Interviewer: The target is UPF0102 protein FDZ69_08450, with this sequence: MTEARLSLGRLGEDLAVRHLEQRGFTILARNHRTPVGELDIVARDRSHLLFIEVKTRRSTAFGVPAEAVGARKQRQIVRAAQWYLASRRFPDLQPRFDVIAVIAGRGEPAVTHIANAFGL

The starting minibinder is: QLSPEDEREMKVEDLAEIVWDRFEKYAMQKGLPITVERLKKVADEAAEKYGLTDKDKEYMLKLMIKYPGQ

Co-folded model of the target and the binder:
């Protein structure tokens, strides 16, 4: 793919996956569609099932912190996670909702991982 | 080579969620119904504030109109 175009969202998701894999997380799904919304990344470690929302931008120009994921979006993600879990069993894992913020400027990308960014 | 949407500061979808969250909170605090007419004004204001094209503004409005039903 020498001339493949990358959307900002795809770039951010790829960087988030790389971040997670480098830290020993196992990726279970990407862009998982449910009737009530999409889950960007589903991952796990030894004790948690992670539902990860990826926020990607070119700079901090708009100044929106990761914790500012709006109430509507938080509810959508929680409901989508419930759909994901409806047909699956993870008896030793606790669900957790994380945000990975990616700033993909001109230099090396900045990746910030906020564990437990929001809850049920 | 990046596409035009890849050169934006952030995705229009993410911006729409930010604008919606702020407006919904304001409307709740003031006891205002959320109407298409009000959302058009909100989209106009966001377009001026964030420098959106008319196409991006219309897309943002299209998204926000659907949010109450989700």
């Amino acid at each position: 793919m020498t001339e493949a175009r990358l959307s900002l969202g795809r770039l951010g998701e790829d960087l988030a996956v790389r971040h997670l894999e480098q830290r020993g997380f196992t990726i279970l799904a990407r862009n998982h569609r449910t009737p009530v919304g999409e889950l960007d990344i589903v991952a796990r470690d030894r004790s948690h099932l992670l539902f990860i929302e990826v926020k990607t931008r070119r700079s901090t120009a708009f100044g929106v912190p990761a914790e500012a994921v709006g109430a509507r979006k938080q509810r959508q993600i929680v409901r989508a996670a419930q759909w994901y879990l409806a047909s699956r069993r993870f008896p030793d894992l606790q669900p957790r909702f994380d945000v990975i913020a990616v700033i993909a400027g001109r230099g090396e990308p900045a990746v910030t991982h906020i564990a437990n960014a929001f809850g049920l | 080579q990046l596409s035009p949407e890849d050169e934006r500061e952030m995705k229009v979808e993410d911006l729409a969620e930010i604008v919606w969250d702020r407006f919904e909170k304001y409307a709740m605090q003031k006891g205002l119904p959320i109407t298409v007419e009000r959302l058009k004004k909100v989209a106009d204001e966001a377009a001026e504030k964030y420098g959106l094209t008319d196409k991006d503004k219309e897309y943002m409005l299209k998204l926000m109109i659907k949010y109450p039903g989700q």

Designer: Every structure and binding change here is a computer prediction, not an observation.

Interviewer: The first step changes binder Tyr67 to Thr. In helix 3, the tyrosine rests against target Arg72. What happens?

Designer: Predicted affinity decreases, so the starting design remains the running best. The variant has no reliable placement on the target, but threonine may be too short to cover the arginine as the ring does.

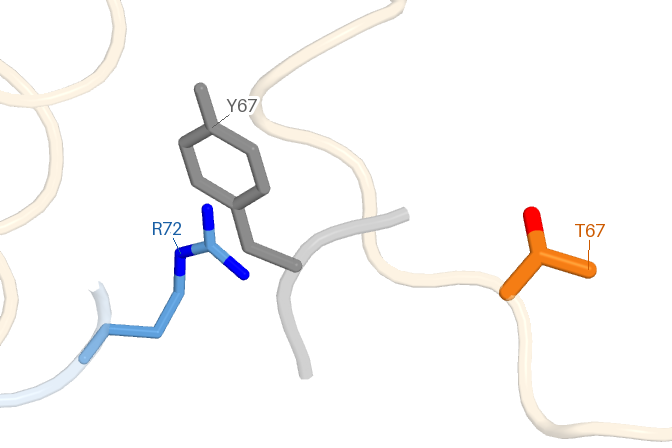
Binder Tyr67 to Thr near target Arg72, overlaid on the earlier pose, with the old side chain gray, the new one orange and the target blue. In every panel, a dashed line is a polar contact in that particular model; the description keeps to bonds found in a majority of the models.

Interviewer: What about binder Glu9 to Leu in helix 1, with Tyr50 to Leu in helix 2? Both originals touch target Phe62, and Glu9 hydrogen-bonds to target Ser59 and, backbone to backbone, Arg58.

Designer: Computed binding goes down sharply, leaving no dependable pose. Losing a polar partner or an aromatic contact could be responsible, and the two cannot be separated.

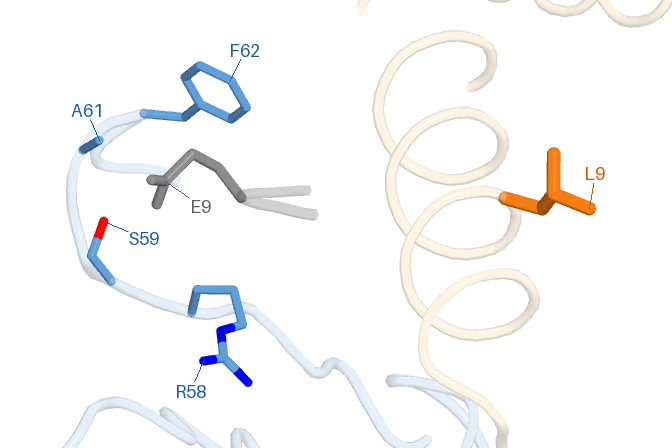
Binder Glu9 to Leu, overlaid on the earlier pose, near target Arg58, Ser59 and Phe62.

Interviewer: And binder Glu17 to Phe with Trp20 to Gln, both in helix 1? Glu17 makes a salt bridge with target Arg72 and touches target Lys73, while Trp20 lies against that arginine.

Designer: The pair is expected to hurt greatly. The new contacts are uncertain, though removing both a charge partner and a ring probably leaves target Arg72 poorly held.

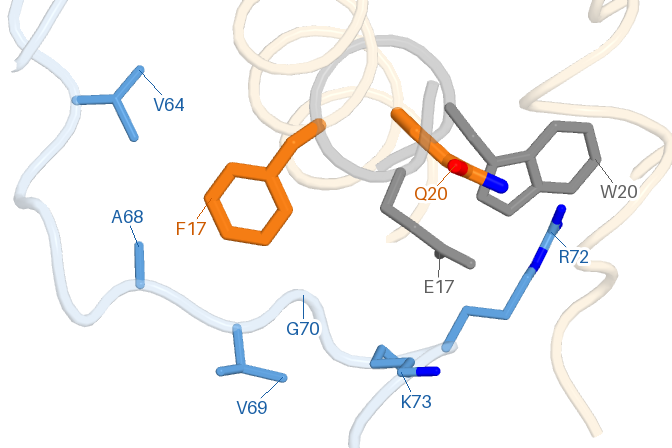
Binder Glu17 to Phe and Trp20 to Gln, near target Val64, Gly70, Arg72 and Lys73.

Interviewer: Binder Asp6, early in helix 1, touches target Ser7 and hydrogen-bonds to the backbone of target Leu8. What does Asp6 to Glu do?

Designer: It is predicted to weaken binding greatly, and no clear pose emerges. The charge is unchanged, so the extra length may spoil that hydrogen bond.

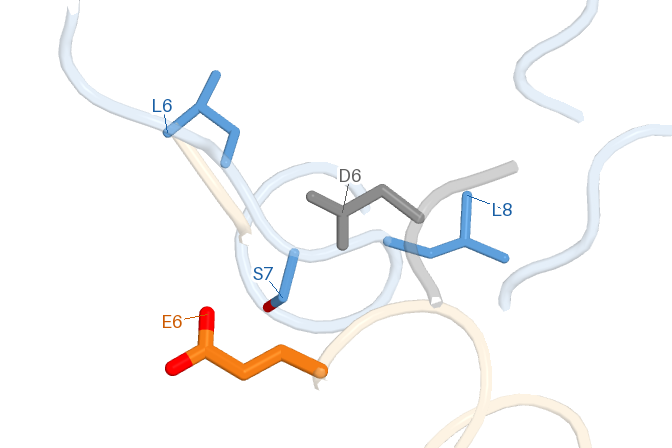
Binder Asp6 to Glu, overlaid on the earlier pose, near target Leu6, Ser7 and Leu8.

Interviewer: Suppose binder Asp6 to Glu comes with Met10 to Glu, replacing a methionine that lies against target Arg57 and Phe62?

Designer: Predicted affinity increases greatly, and this becomes the running best. The binder shifts: its Glu6 hydrogen-bonds to target Thr2, and its Glu10 forms a salt bridge with target Arg5 and touches Arg57. Binder Leu2 gains target Ala4 and Arg5, binder Glu7 meets target Arg58, and binder Glu9 loses its earlier contacts. Since Glu6 alone fares badly, Glu10 seems to make the difference here, perhaps by settling the new pose among the arginines.

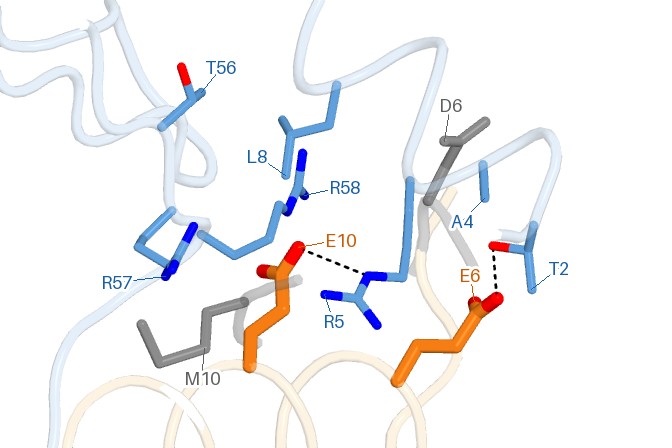
Binder Asp6 to Glu and Met10 to Glu, near target Thr2, Arg5, Arg57 and Arg58.

Interviewer: Next come binder Leu15 to Gln and Glu17 to Met. The leucine sits against target Phe62 and Val64, and the glutamate pairs with target Arg72.

Designer: Computed binding goes far down, with no trustworthy pose. A polar group on a hydrophobic patch and a lost salt bridge are both plausible causes.

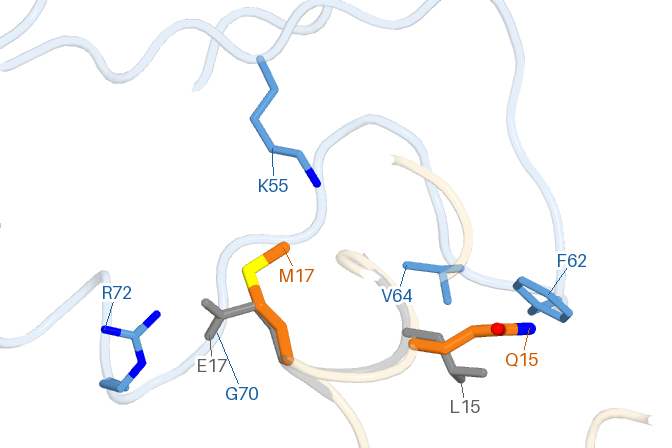
Binder Leu15 to Gln and Glu17 to Met, overlaid on the earlier pose, near target Phe62, Val64 and Arg72.

Interviewer: Binder Lys11 hydrogen-bonds to target Ser59 and touches Ala61 and Phe62 in the same loop. How does Lys11 to Asn fare?

Designer: It is expected to help, and joins the running best. Asn11 keeps those partners and adds a hydrogen bond to the backbone of target Ser59. Binder Glu7 also bonds to that serine, and binder Leu2 reaches target Arg58, though binder Arg8 leaves target Phe62. A short, neutral amide probably fits this arginine-flanked loop better than a long, positive lysine.

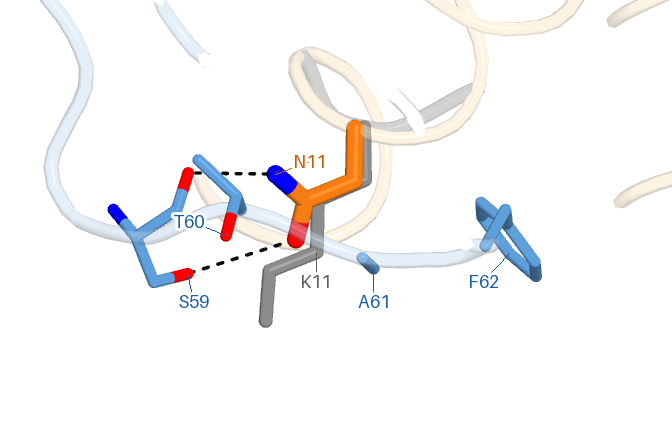
Binder Lys11 to Asn, beside target Ser59, Thr60, Ala61 and Phe62.

Interviewer: What about taking binder Glu6 back to Asp, given its hydrogen bond to target Thr2?

Designer: Predicted affinity decreases. Asp6 keeps that bond and also touches target Arg5, but binder Asn11 loses a hydrogen bond to target Ser59. In the shifted pose, the shorter acid may reach its partner at a cost farther along the helix.

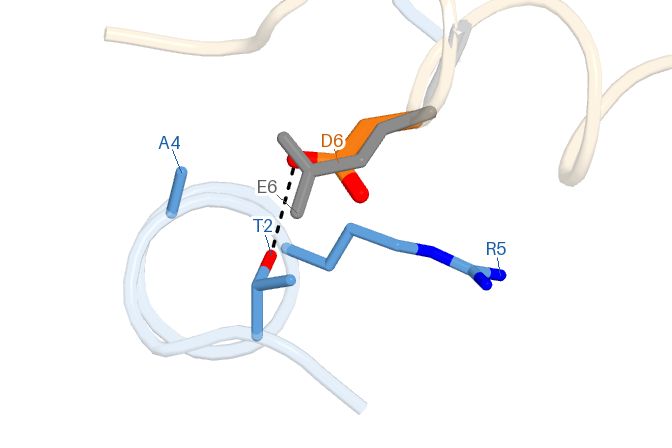
Binder Glu6 to Asp, near target Thr2, Ala4 and Arg5.

Interviewer: And binder Glu6 to His, at that same contact with target Thr2?

Designer: That is expected to hurt a great deal. His6 touches target Thr2 without the hydrogen bond, and its backbone bonds to target Arg58. Despite other gains along that loop, binder Leu2 and Glu10 both lose target Arg5, salt bridge included, which may explain the drop.

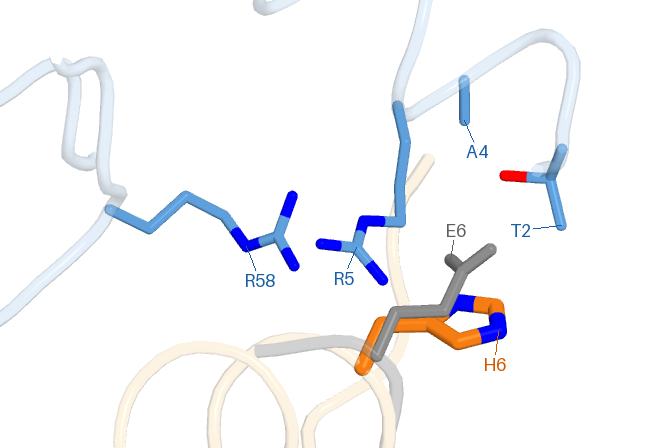
Binder Glu6 to His, near target Thr2, Ala4, Arg5 and Arg58.

Interviewer: This step combines binder Asn11 to Gln with Leu52 to Phe, in a binder loop. Both originals touch target Phe62, and Asn11 bonds to the side chain and backbone of target Ser59.

Designer: Computed binding goes down. Both new residues still touch target Phe62, but Gln11 lacks the backbone bond. Its amide may reach too far, although the bulkier Phe52 could also contribute.

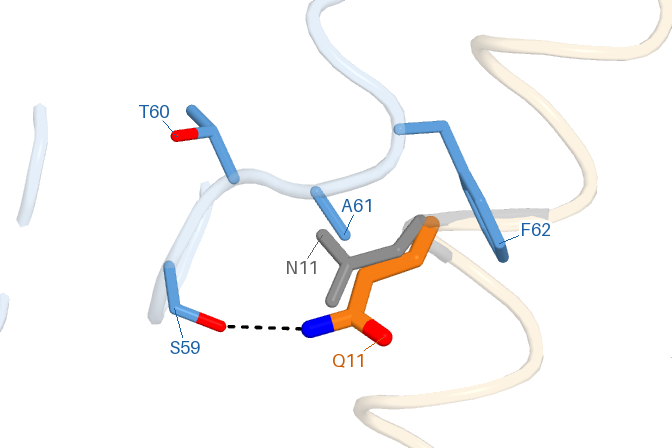
Binder Asn11 to Gln, beside target Ser59, Thr60, Ala61 and Phe62.

Interviewer: Binder Glu13, in helix 1, forms a salt bridge with target Arg5. What follows from Glu13 to Lys?

Designer: The replacement is predicted to weaken binding. Lys13 finds no lasting partner, and binder Glu10 gains a salt bridge with target Arg57 while losing its packing against Arg5. A positive charge is probably unwelcome beside these arginines.

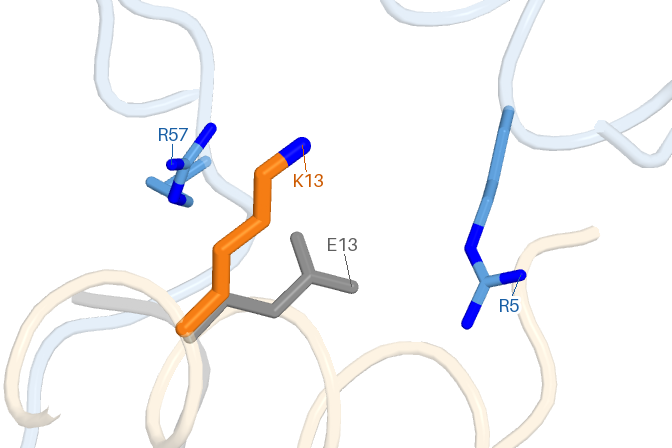
Binder Glu13 to Lys, near target Arg5 and Arg57.

Interviewer: What of binder Glu10 to Met? The glutamate touches target Arg5 and Arg57, with a salt bridge to the former.

Designer: Computed binding goes up, so the running best regains its original methionine. Met10 gives up the salt bridge but lies against both arginines and target Leu8. With Asn11 now present, hydrophobic packing may be worth more than the charge that seemed useful earlier.

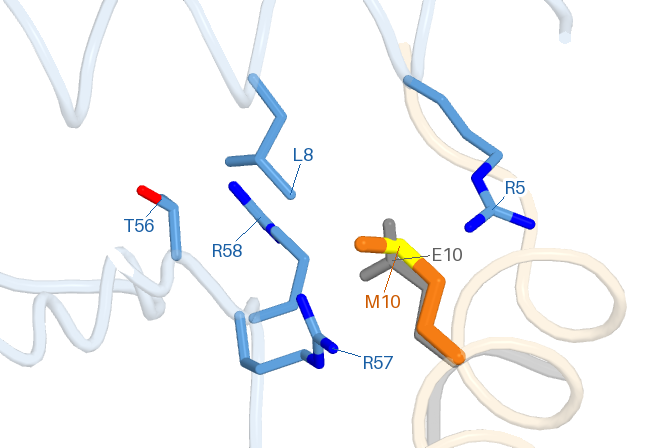
Binder Glu10 to Met, near target Arg5, Leu8 and Arg57.

Interviewer: How about binder Leu15 to Ile, where the leucine meets target Phe62 and Val64?

Designer: Predicted affinity decreases steeply. Ile15 touches the same residues, while binder Asn11 trades a hydrogen bond to target Ser59 for one to the backbone of target Ala61. Branching close to the backbone may disturb the helix's fit, but the contacts hardly explain so large a loss.

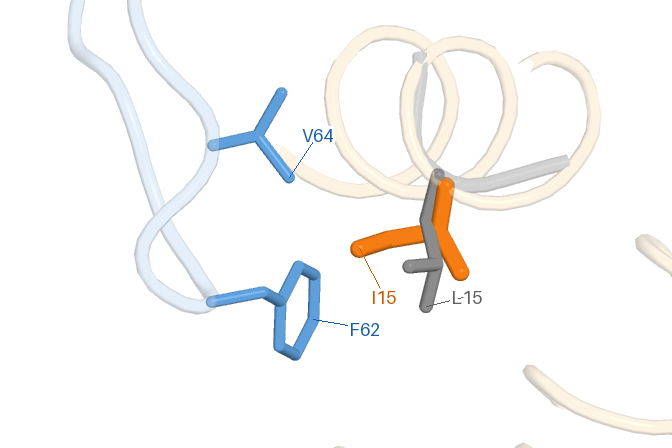
Binder Leu15 to Ile, beside target Phe62 and Val64.

Interviewer: Binder Trp20 lies against target Arg72. What does Trp20 to Glu bring?

Designer: It is expected to hurt. Glu20 forms a salt bridge with that arginine, but binder Glu17 loses its own and bonds to the backbone of target Gly70. Binder Asp21 also lets go of target Gly70 and Ala71. The new acid seems to compete with an existing partner, whereas the ring complements it.

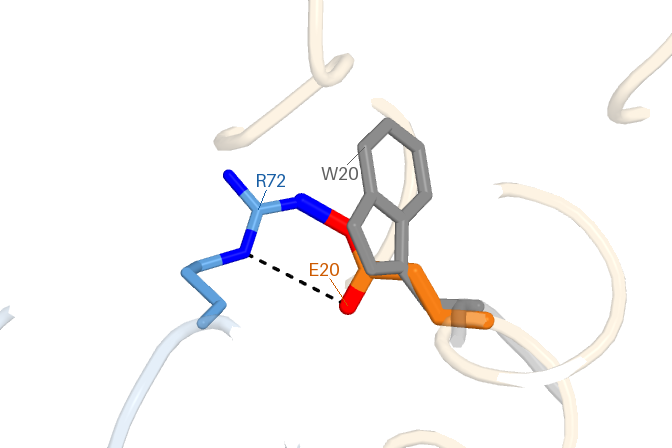
Binder Trp20 to Glu, beside target Arg72.

Interviewer: And binder Glu6 to Leu, replacing the side chain that hydrogen-bonds to target Thr2?

Designer: Computed binding is about level, and the running best keeps Glu6. Leu6 rests against target Thr2 and Arg5, while binder Asn11 gains a bond to the backbone of target Ser59 and loses touch with Thr60. The gains may offset the losses, suggesting that an acid is not essential here.

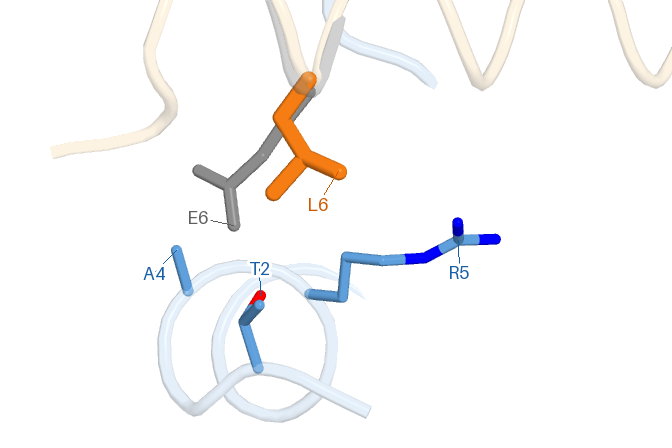
Binder Glu6 to Leu, near target Thr2, Ala4 and Arg5.

Interviewer: Binder Glu7 touches target Arg58 and hydrogen-bonds to target Ser59. What about Glu7 to Asp?

Designer: Predicted affinity is essentially unchanged, and Glu7 stays. Asp7 keeps the hydrogen bond without the arginine contact, so that contact probably adds little.

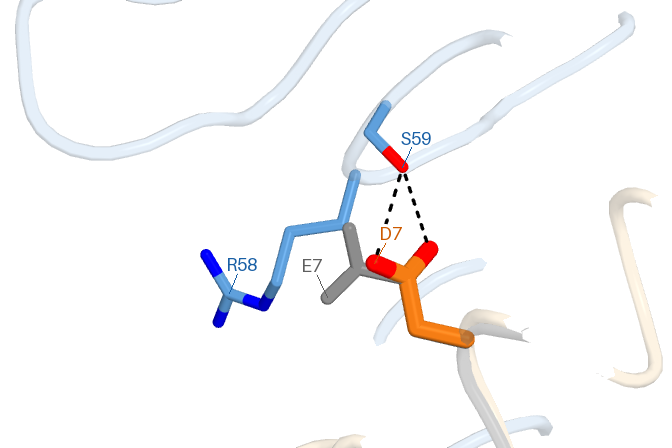
Binder Glu7 to Asp, beside target Arg58 and Ser59.

Interviewer: Binder Glu9 now only grazes target Arg5. What happens with Glu9 to Val?

Designer: Computed binding goes down a long way. Val9 has no persistent target contact, and distant binder Gln70 loses its hydrogen bond to target Arg72. Local contacts do not explain this, though valine's poor fit in helices or the lost negative charge might.

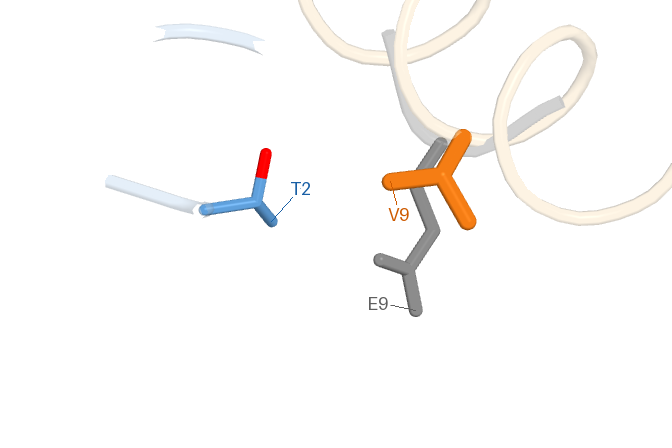
Binder Glu9 to Val near target Thr2, with the old binder overlaid on the new pose.

Interviewer: What does binder Tyr67 to Lys do, where the ring leans on target Arg72?

Designer: It is predicted to weaken binding. Lys67 makes no stable contact, and binder Gln70 loses its bond to the arginine. Together with the threonine result, this suggests that the ring supports target Arg72.

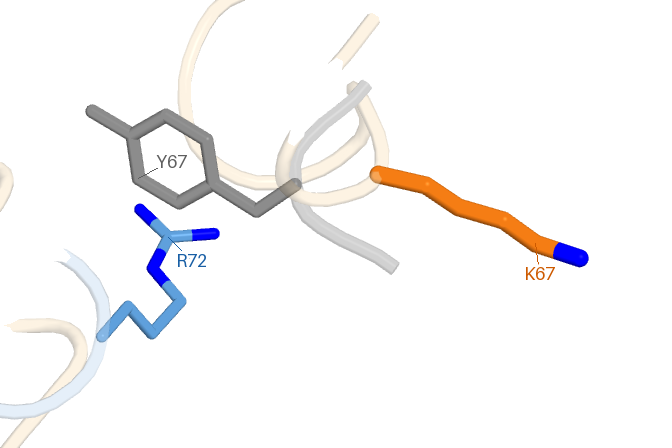
Binder Tyr67 to Lys, beside target Arg72.

Interviewer: And binder Lys66 to Glu, in helix 3, where the lysine has no regular contact with the target?

Designer: Predicted affinity decreases. Glu66 has no regular contact either, yet the bond from binder Gln70 to target Arg72 disappears. The effect may be indirect, through the positioning of the binder's tail.

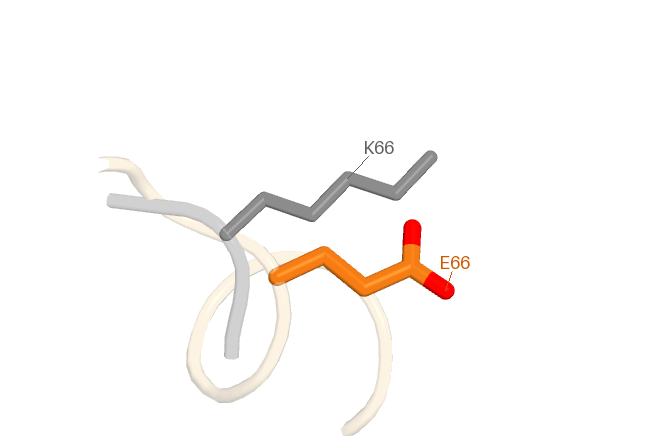
Binder Lys66 to Glu, with no target residue close enough to be drawn.

Interviewer: Which design comes out best overall?

Designer: The one carrying Asp6 to Glu and Lys11 to Asn, with Met10 restored: QLSPEEEREMNVEDLAEIVWDRFEKYAMQKGLPITVERLKKVADEAAEKYGLTDKDKEYMLKLMIKYPGQ

Its modelled interface is confident, and its predicted affinity is far above the start's. Only Asn11 separates it from the poorly faring variant with Glu6 alone, so a replacement's predicted value depends on its neighbours.

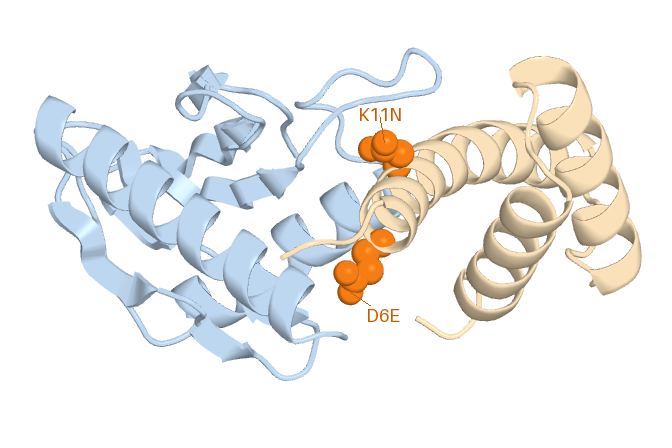
The final complex, with the target pale blue, the binder pale orange and the changed side chains, binder Glu6 and Asn11, as orange spheres.

Interviewer: So what does this target want from a binder?

Designer: The predictions favor an acidic helix with well-fitted hydrophobic side chains. At its start, binder position 6 takes Glu or Leu against target Thr2, and position 7 takes Glu or Asp to bond with target Ser59. Binder Asn11 offers that serine a short amide, and with it in place, Met is preferred at position 10, against target Arg5, Leu8 and Arg57. Binder Leu15 covers target Phe62 and Val64, with binder Val12, Ile18, Tyr50 and Leu52 around the same patch.

The binder's acids meet the target's positive charges: Glu13 with Arg5, Asp14 with Lys55 and Arg57, Glu17 with Arg72, and Glu24 with Arg75, although only Glu13 is probed alone. Target Arg72 also favors the rings of binder Trp20 and Tyr67, alongside a hydrogen bond from binder Gln70.

On the binder, the predictions disfavor Asp or His at 6 in this pose, Val at 9, Ile at 15, reversed charges at 13 or 66, and trading the rings at 20 or 67 for polar side chains, even when that creates a salt bridge.